User: The target is a bacterial plasmid stabilization protein, or possibly one domain of it, and the binder is a nanobody.

Target sequence: MAEYRVFETNQFYKDLTKLAPHRENQIRAKLVKYCYPQIRQEPHFGPNIKRLKGWEPPTWRYRIGDWRFFYEIDEPNKIVSFLTMEHRREAYR

Starting nanobody: QVQLQESGGGLVQAGGSLRLSCAASGSISSFNLAGWYRQAPGKQREFVAISNDYRAFYAGSVKGRFTISRDNAKNTVYLQMNSLEPEDTAVYYCNVRDIRRRYWGQGTQVTVSA

Computed backbone of the complex, before any changes:
Amino acid sequence: MAEYRVFETNQFYKDLTKLAPHRENQIRAKLVKYCYPQIRQEPHFGPNIKRLKGWEPPTWRYRIGDWRFFYEIDEPNKIVSFLTMEHRREAYR
Amino acid sequence: QVQLQESGGGLVQAGGSLRLSCAASGSISSFNLAGWYRQAPGKQREFVAISNDYRAFYAGSVKGRFTISRDNAKNTVYLQMNSLEPEDTAVYYCNVRDIRRRYWGQGTQVTVSA
């Protein structure tokens, strides 16, 4: 079965590196251990996955605790690009 | 809002090189993601390359021959194409994305003669 490749965009990388180091490490560990493996196998559906209404091109959100991680899917090429991350209080602005 | 203008296409002999440019204008502060796609006559548009500031992914057919790069000061994305083959003949499109929107260029023709 084809596996999706995960790509972190400029803004996503910047969002992670602006966090306090211990928080960045915790979030990266959860992304690597839980989010990215799930996304590589099935990025469209899952308990932490939601497709965002009204976004073009189509955009999905993966949730870990109070954090939201936004991504797009390039279906023909099996590439998932993480666009940005936001804390719960800012996620729907 | 954002306008993309590709340039650098043309006719080249097999084994030759070309550098494509894609200049962005309008209200974009930086590219979150940039890429190149191509479409040969009668075929579907296919992926060539995608990059951020740190790394790139390439289609298998162009890996090792093509290099995507960018000049953020000029809001310009490049595709250096080396060791060109007739099978690389296509219209090449650049594509950029900010956080919420994706933008496409109008395309530039690349023709590789045997």

Where is the site?

Reply: It spans target strand residues such as Arg5, Phe7, Glu72, Asp74 and Ile79, helix residues including Asn10 and Gln11, and loop residues including Thr9 and Trp55. Numbering is sequential along each chain, not an antibody scheme. All structures and binding outcomes here are computed, not measured.

User: The first round mutates the binder's Ser51, in CDR2, which only grazes the target's Phe7. True or false: S51W weakens predicted binding.

Reply: True, it is predicted to weaken. No reliable pose emerges, so poor room for the bulky ring is only a guess.

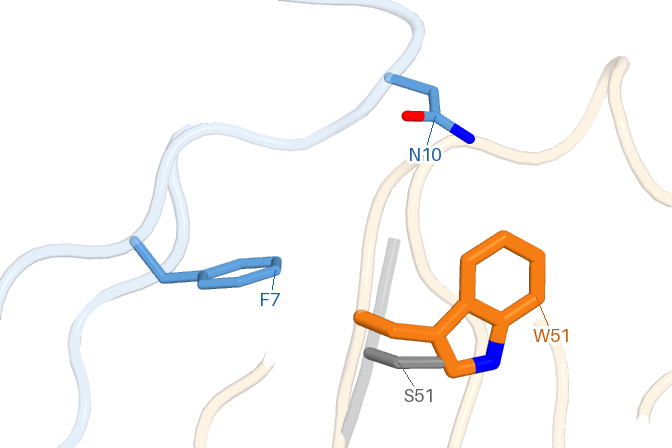
Binder mutation S51W near target Phe7 and Asn10, with the old side chain gray, the new one orange and target residues blue. Each close-up shows one of several predicted models, with close polar atoms joined by dashes; the discussion ignores those that don't recur across predictions.

User: The binder's Phe57, in CDR2, rests against the target's Arg5, Phe7 and Ile79. Give me a call on F57D: keep, cut, or indifferent?

Reply: Keep; predicted binding improves greatly, making this the running best. Asp57 forms a salt bridge with Arg5 and still touches Phe7. The binder's framework Tyr37 and Phe47 gain contact with Asn77 and Arg5 respectively, while Tyr37 and Asn32 lose some hydrogen bonds. Pairing with the positive arginine probably outweighs those losses.

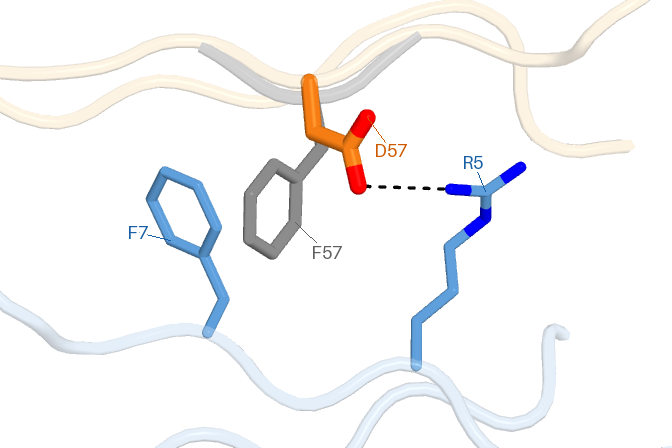
F57D with target Arg5 and Phe7, the old binder overlaid on the new pose.

User: Next door, the binder's Tyr58 brushes the target's Arg5. What's the predicted outcome of Y58Q?

Reply: A reduction. Gln58 hydrogen-bonds to Arg5 through its backbone, but Asp57 loses contact with Phe7. The tyrosine may help position its neighbor.

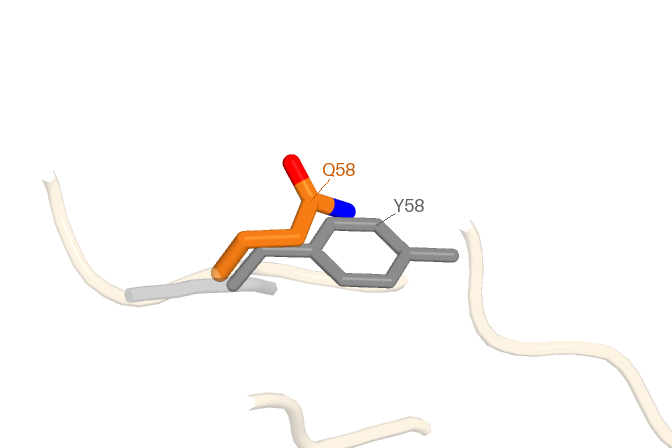
Y58Q, with no target residue close enough to draw.

User: The binder's Asp57 pairs with Arg5 and touches Phe7. True or false: D57Y weakens predicted binding.

Reply: True, and by a large margin. The model finds no dependable pose. Tyrosine restores a ring but gives up the charge, which is the likely cost.

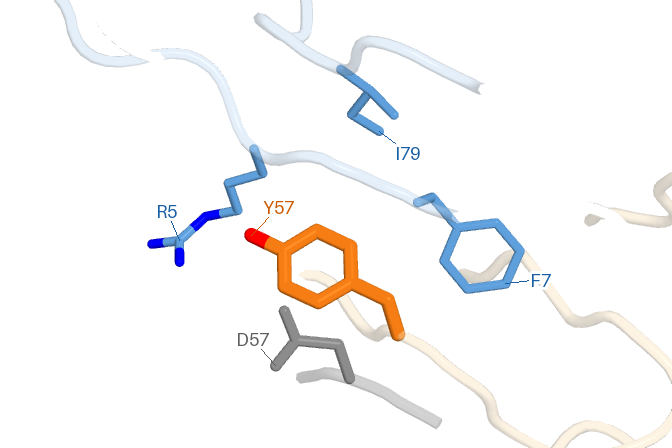
D57Y with target Arg5, Phe7 and Ile79.

User: And your call on D57G, at that same Arg5 partner?

Reply: Cut; predicted binding worsens sharply, again without a trustworthy pose. Both large and tiny neutral replacements fare badly, suggesting that charge matters more than size here.

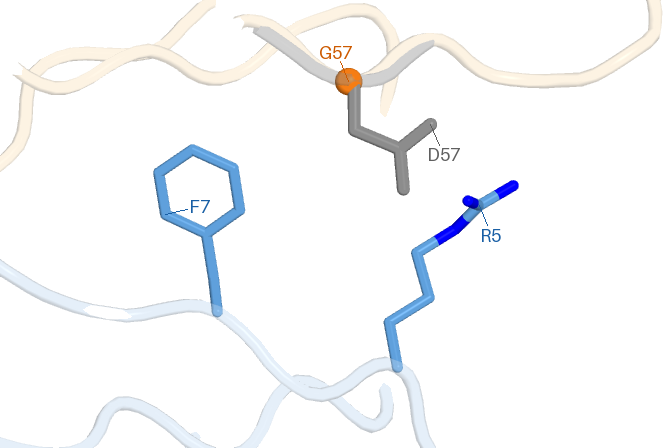
D57G overlaid on the earlier design's pose, with target Arg5 and Phe7.

User: The binder's Ser51 still just skims Phe7. What's the predicted outcome of S51W with Asp57 present?

Reply: A reduction. Trp51 also only skims Phe7, although the binder's Arg55 gains a hydrogen bond to the target's Val6 backbone. The ring seems to add bulk without useful packing.

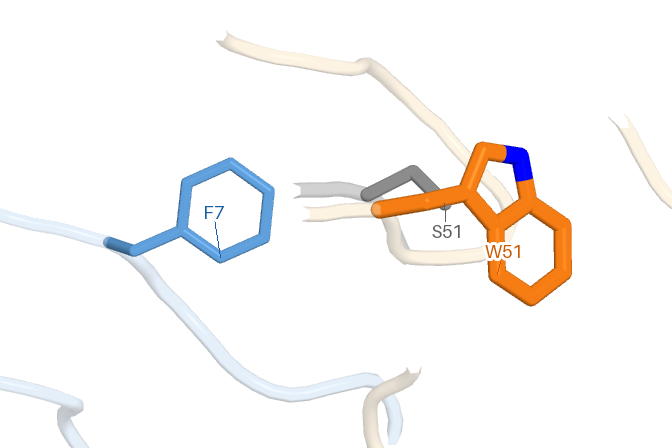
S51W with target Phe7.

User: The binder's Ala59, in CDR2, lies at the fringe of the target's Arg5. True or false: A59E weakens predicted binding.

Reply: False; it barely shifts, so alanine stays. Glu59 forms no salt bridge with Arg5. An acid apparently needs the right placement to help.

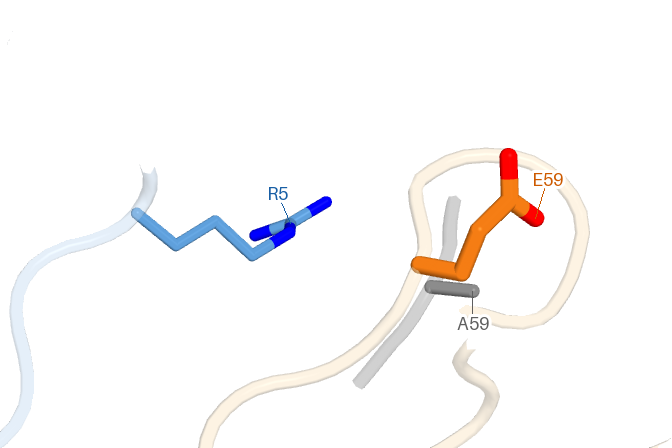
A59E with target Arg5.

User: Keep, cut, or indifferent on A59V, at the same fringe position?

Reply: Indifferent; predicted binding is flat, and Ala59 remains. Valine hardly reaches Arg5 either, so this position seems peripheral.

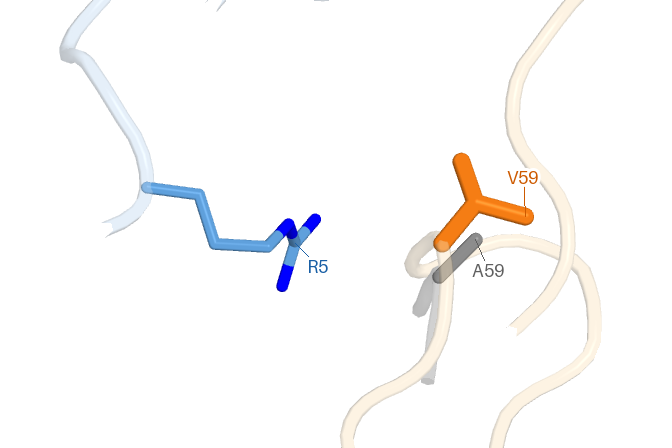
A59V with target Arg5.

User: In CDR1, the binder's Asn32 sits against the target's Thr9 and hydrogen-bonds to the backbone of Asn10 and Gln11. What's the predicted outcome of N32Q?

Reply: No meaningful shift, so Asn32 stays. Glutamine keeps those contacts and adds packing against Gln11, while the binder's Arg102 gains a salt bridge with Asp74. Either amide appears to serve.

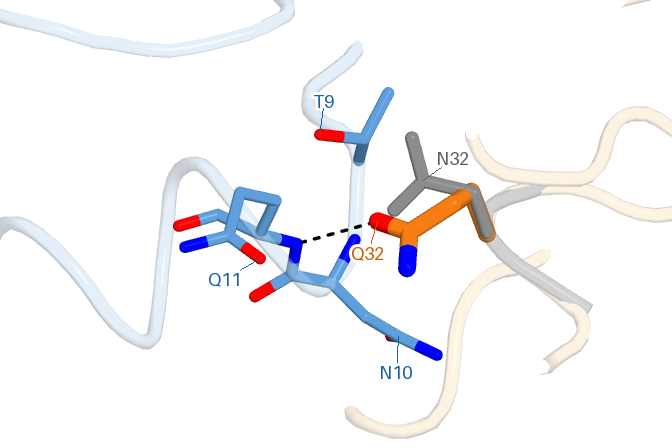
N32Q with target Thr9, Asn10 and Gln11.

User: The binder's Asp53, in CDR2, lies against the target's Asn10, hydrogen-bonding through both backbone and side chain. True or false: D53Q weakens predicted binding.

Reply: True, it is predicted to weaken. Gln53 keeps the packing and backbone bond but loses the side-chain bond. Extra length or lost charge could be responsible.

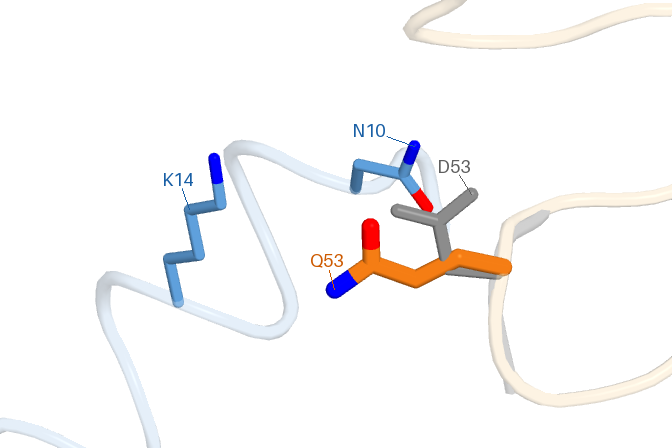
D53Q with target Asn10 and Lys14.

User: Your call on D53N, which puts an amide of aspartate's size against Asn10?

Reply: Cut; predicted binding worsens. Asn53 keeps all the same contacts, so they don't explain it. Since both neutral amides do worse, the negative charge probably matters.

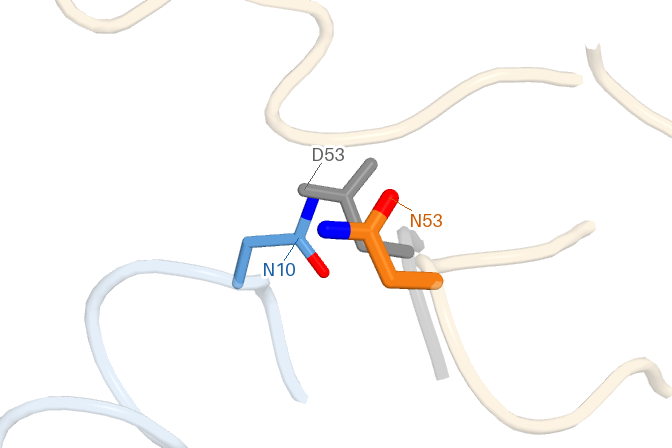
D53N with target Asn10.

User: The binder's Phe31, in CDR1, meets the target's Asn10 only through a backbone hydrogen bond. What's the predicted outcome of F31I?

Reply: An improvement, and it joins F57D in the running best. Ile31 makes the same bond, so the contacts leave the gain unexplained. The branched side chain may suit the loop's shape better.

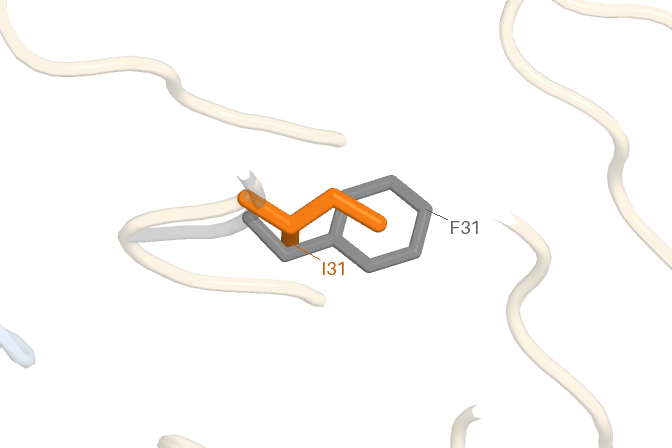
F31I, with no target residue close enough to draw.

User: In CDR3, the binder's Arg97 forms a salt bridge with the target's Glu72 and leans on Leu83. True or false: R97K weakens predicted binding.

Reply: False; it hardly moves, and arginine stays. Lysine keeps the bridge but loses Leu83, suggesting that the charge is the main contribution.

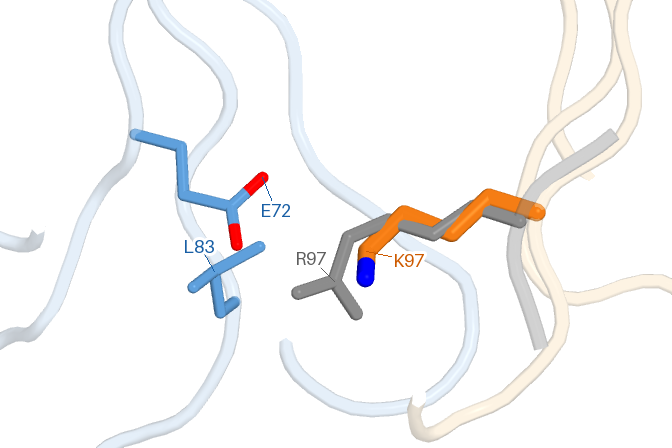
R97K with target Glu72 and Leu83.

User: The binder's Ile99, also in CDR3, rests on the target's Gln11. Keep, cut, or indifferent on I99G?

Reply: Keep; predicted binding improves, giving a new running best. Gly99 makes no lasting contact, and the binder's Tyr54 leaves Asn10. However, the binder's Arg100 now packs against Trp55, hydrogen-bonds to Thr59 and forms a salt bridge with Glu72. Glycine's flexibility may let the loop bring that arginine into place.

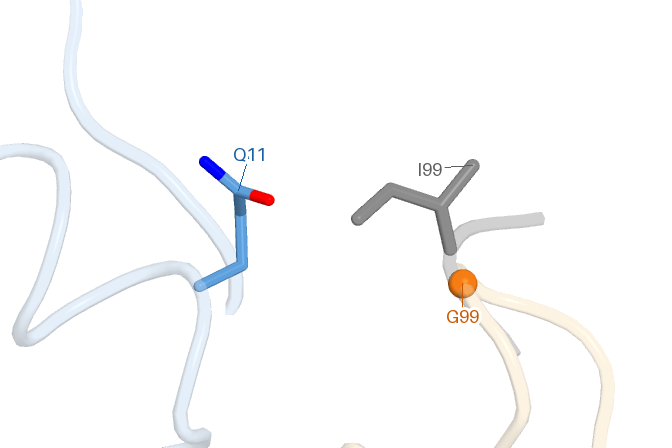
I99G with target Gln11.

User: Further along CDR3, the binder's Arg102 forms a salt bridge with the target's Asp74. What's the predicted outcome of R102A?

Reply: A reduction. Alanine has no stable contact, the binder's Asn32 shifts its packing from Thr9 to Asn10, and Arg97 leaves Leu83. Losing the charge pair is the likely cause.

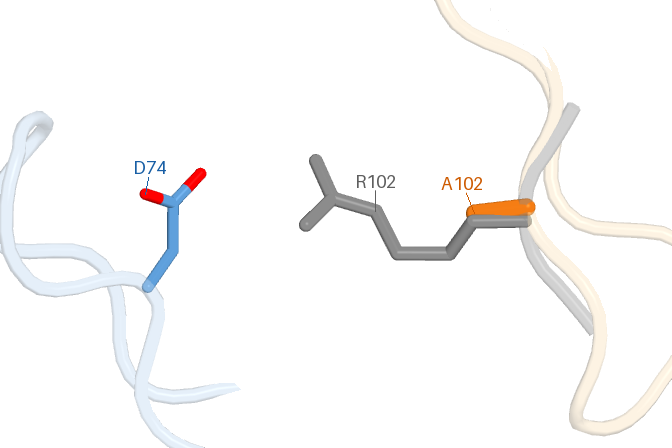
R102A with target Asp74.

User: True or false: R102Y, replacing that same Asp74 partner, weakens predicted binding.

Reply: True, and greatly. Tyr102 only grazes Glu72 and Ser81. The binder's Asn32 loses hydrogen bonds to the Asn10 and Gln11 backbone, and Arg55 loses its bond to Val6. Beyond removing the charge, the ring may disturb how the whole binder sits.

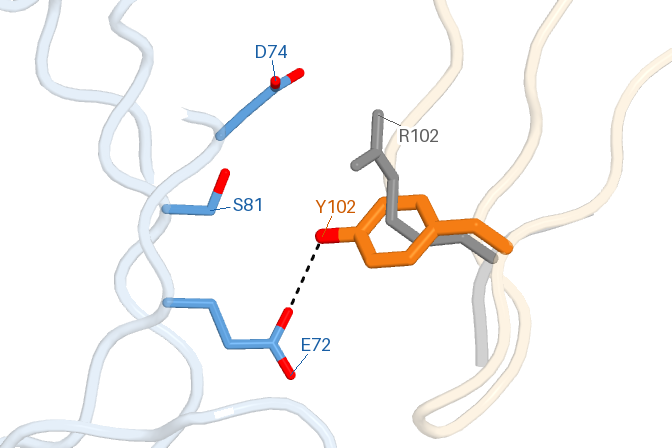
R102Y with target Glu72, Asp74 and Ser81.

User: Back at the binder's Ser51, in faint contact with Phe7, what's your call on S51E?

Reply: Indifferent; predicted binding is flat, so serine stays. Glu51 scarcely touches Phe7. The position seems to tolerate a flexible polar side chain better than tryptophan's rigid bulk.

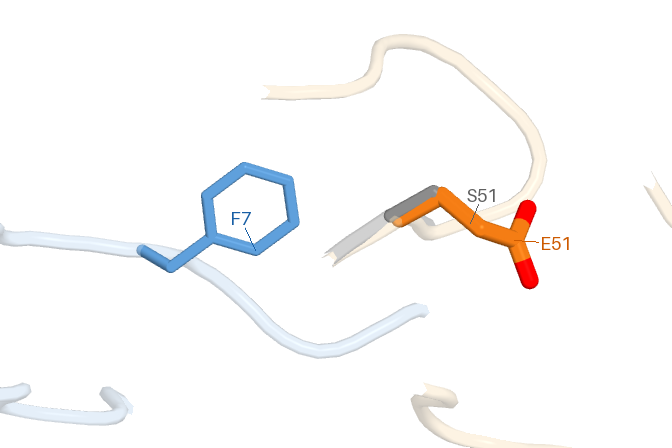
S51E with target Phe7.

User: Which design is best overall?

Reply: The one carrying F31I/F57D/I99G. It is predicted to bind far better than the start, with moderate confidence in the modelled interface.

Final sequence: QVQLQESGGGLVQAGGSLRLSCAASGSISSINLAGWYRQAPGKQREFVAISNDYRADYAGSVKGRFTISRDNAKNTVYLQMNSLEPEDTAVYYCNVRDGRRRYWGQGTQVTVSA

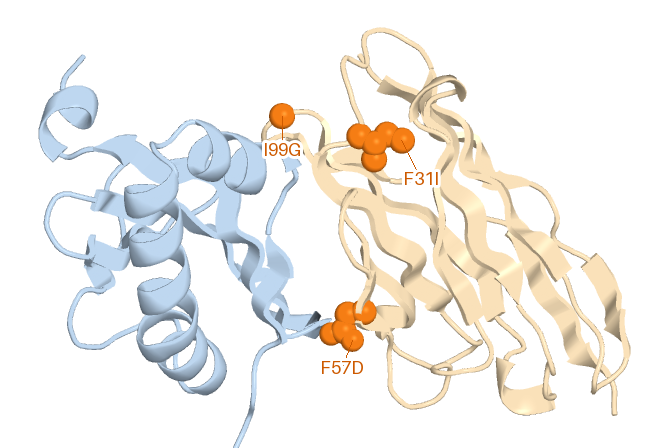
The final complex, target pale blue and binder pale orange, with side chains that differ from the start as orange spheres.

User: What does this target want from a binder?

Reply: The predictions favor well-placed complementary charges. On the binder, that means aspartate at 57 for the target's Arg5, aspartate at 53 beside Asn10, arginine or lysine at 97 for Glu72, and arginine at 102 for Asp74. They also favor glycine at 99, apparently to let Arg100 reach Glu72, along with isoleucine at 31 and tyrosine at 58. Either amide suits 32, against the target's backbone.

The binder's Leu33, Tyr37, Phe47 and Ile50 cover the hydrophobic patch around the target's Phe7 and Ile79, though no round tests them. The predictions argue against neutral replacements at 53, 57 and 102, glutamine at 58 and tryptophan at 51, and show little to gain at 59.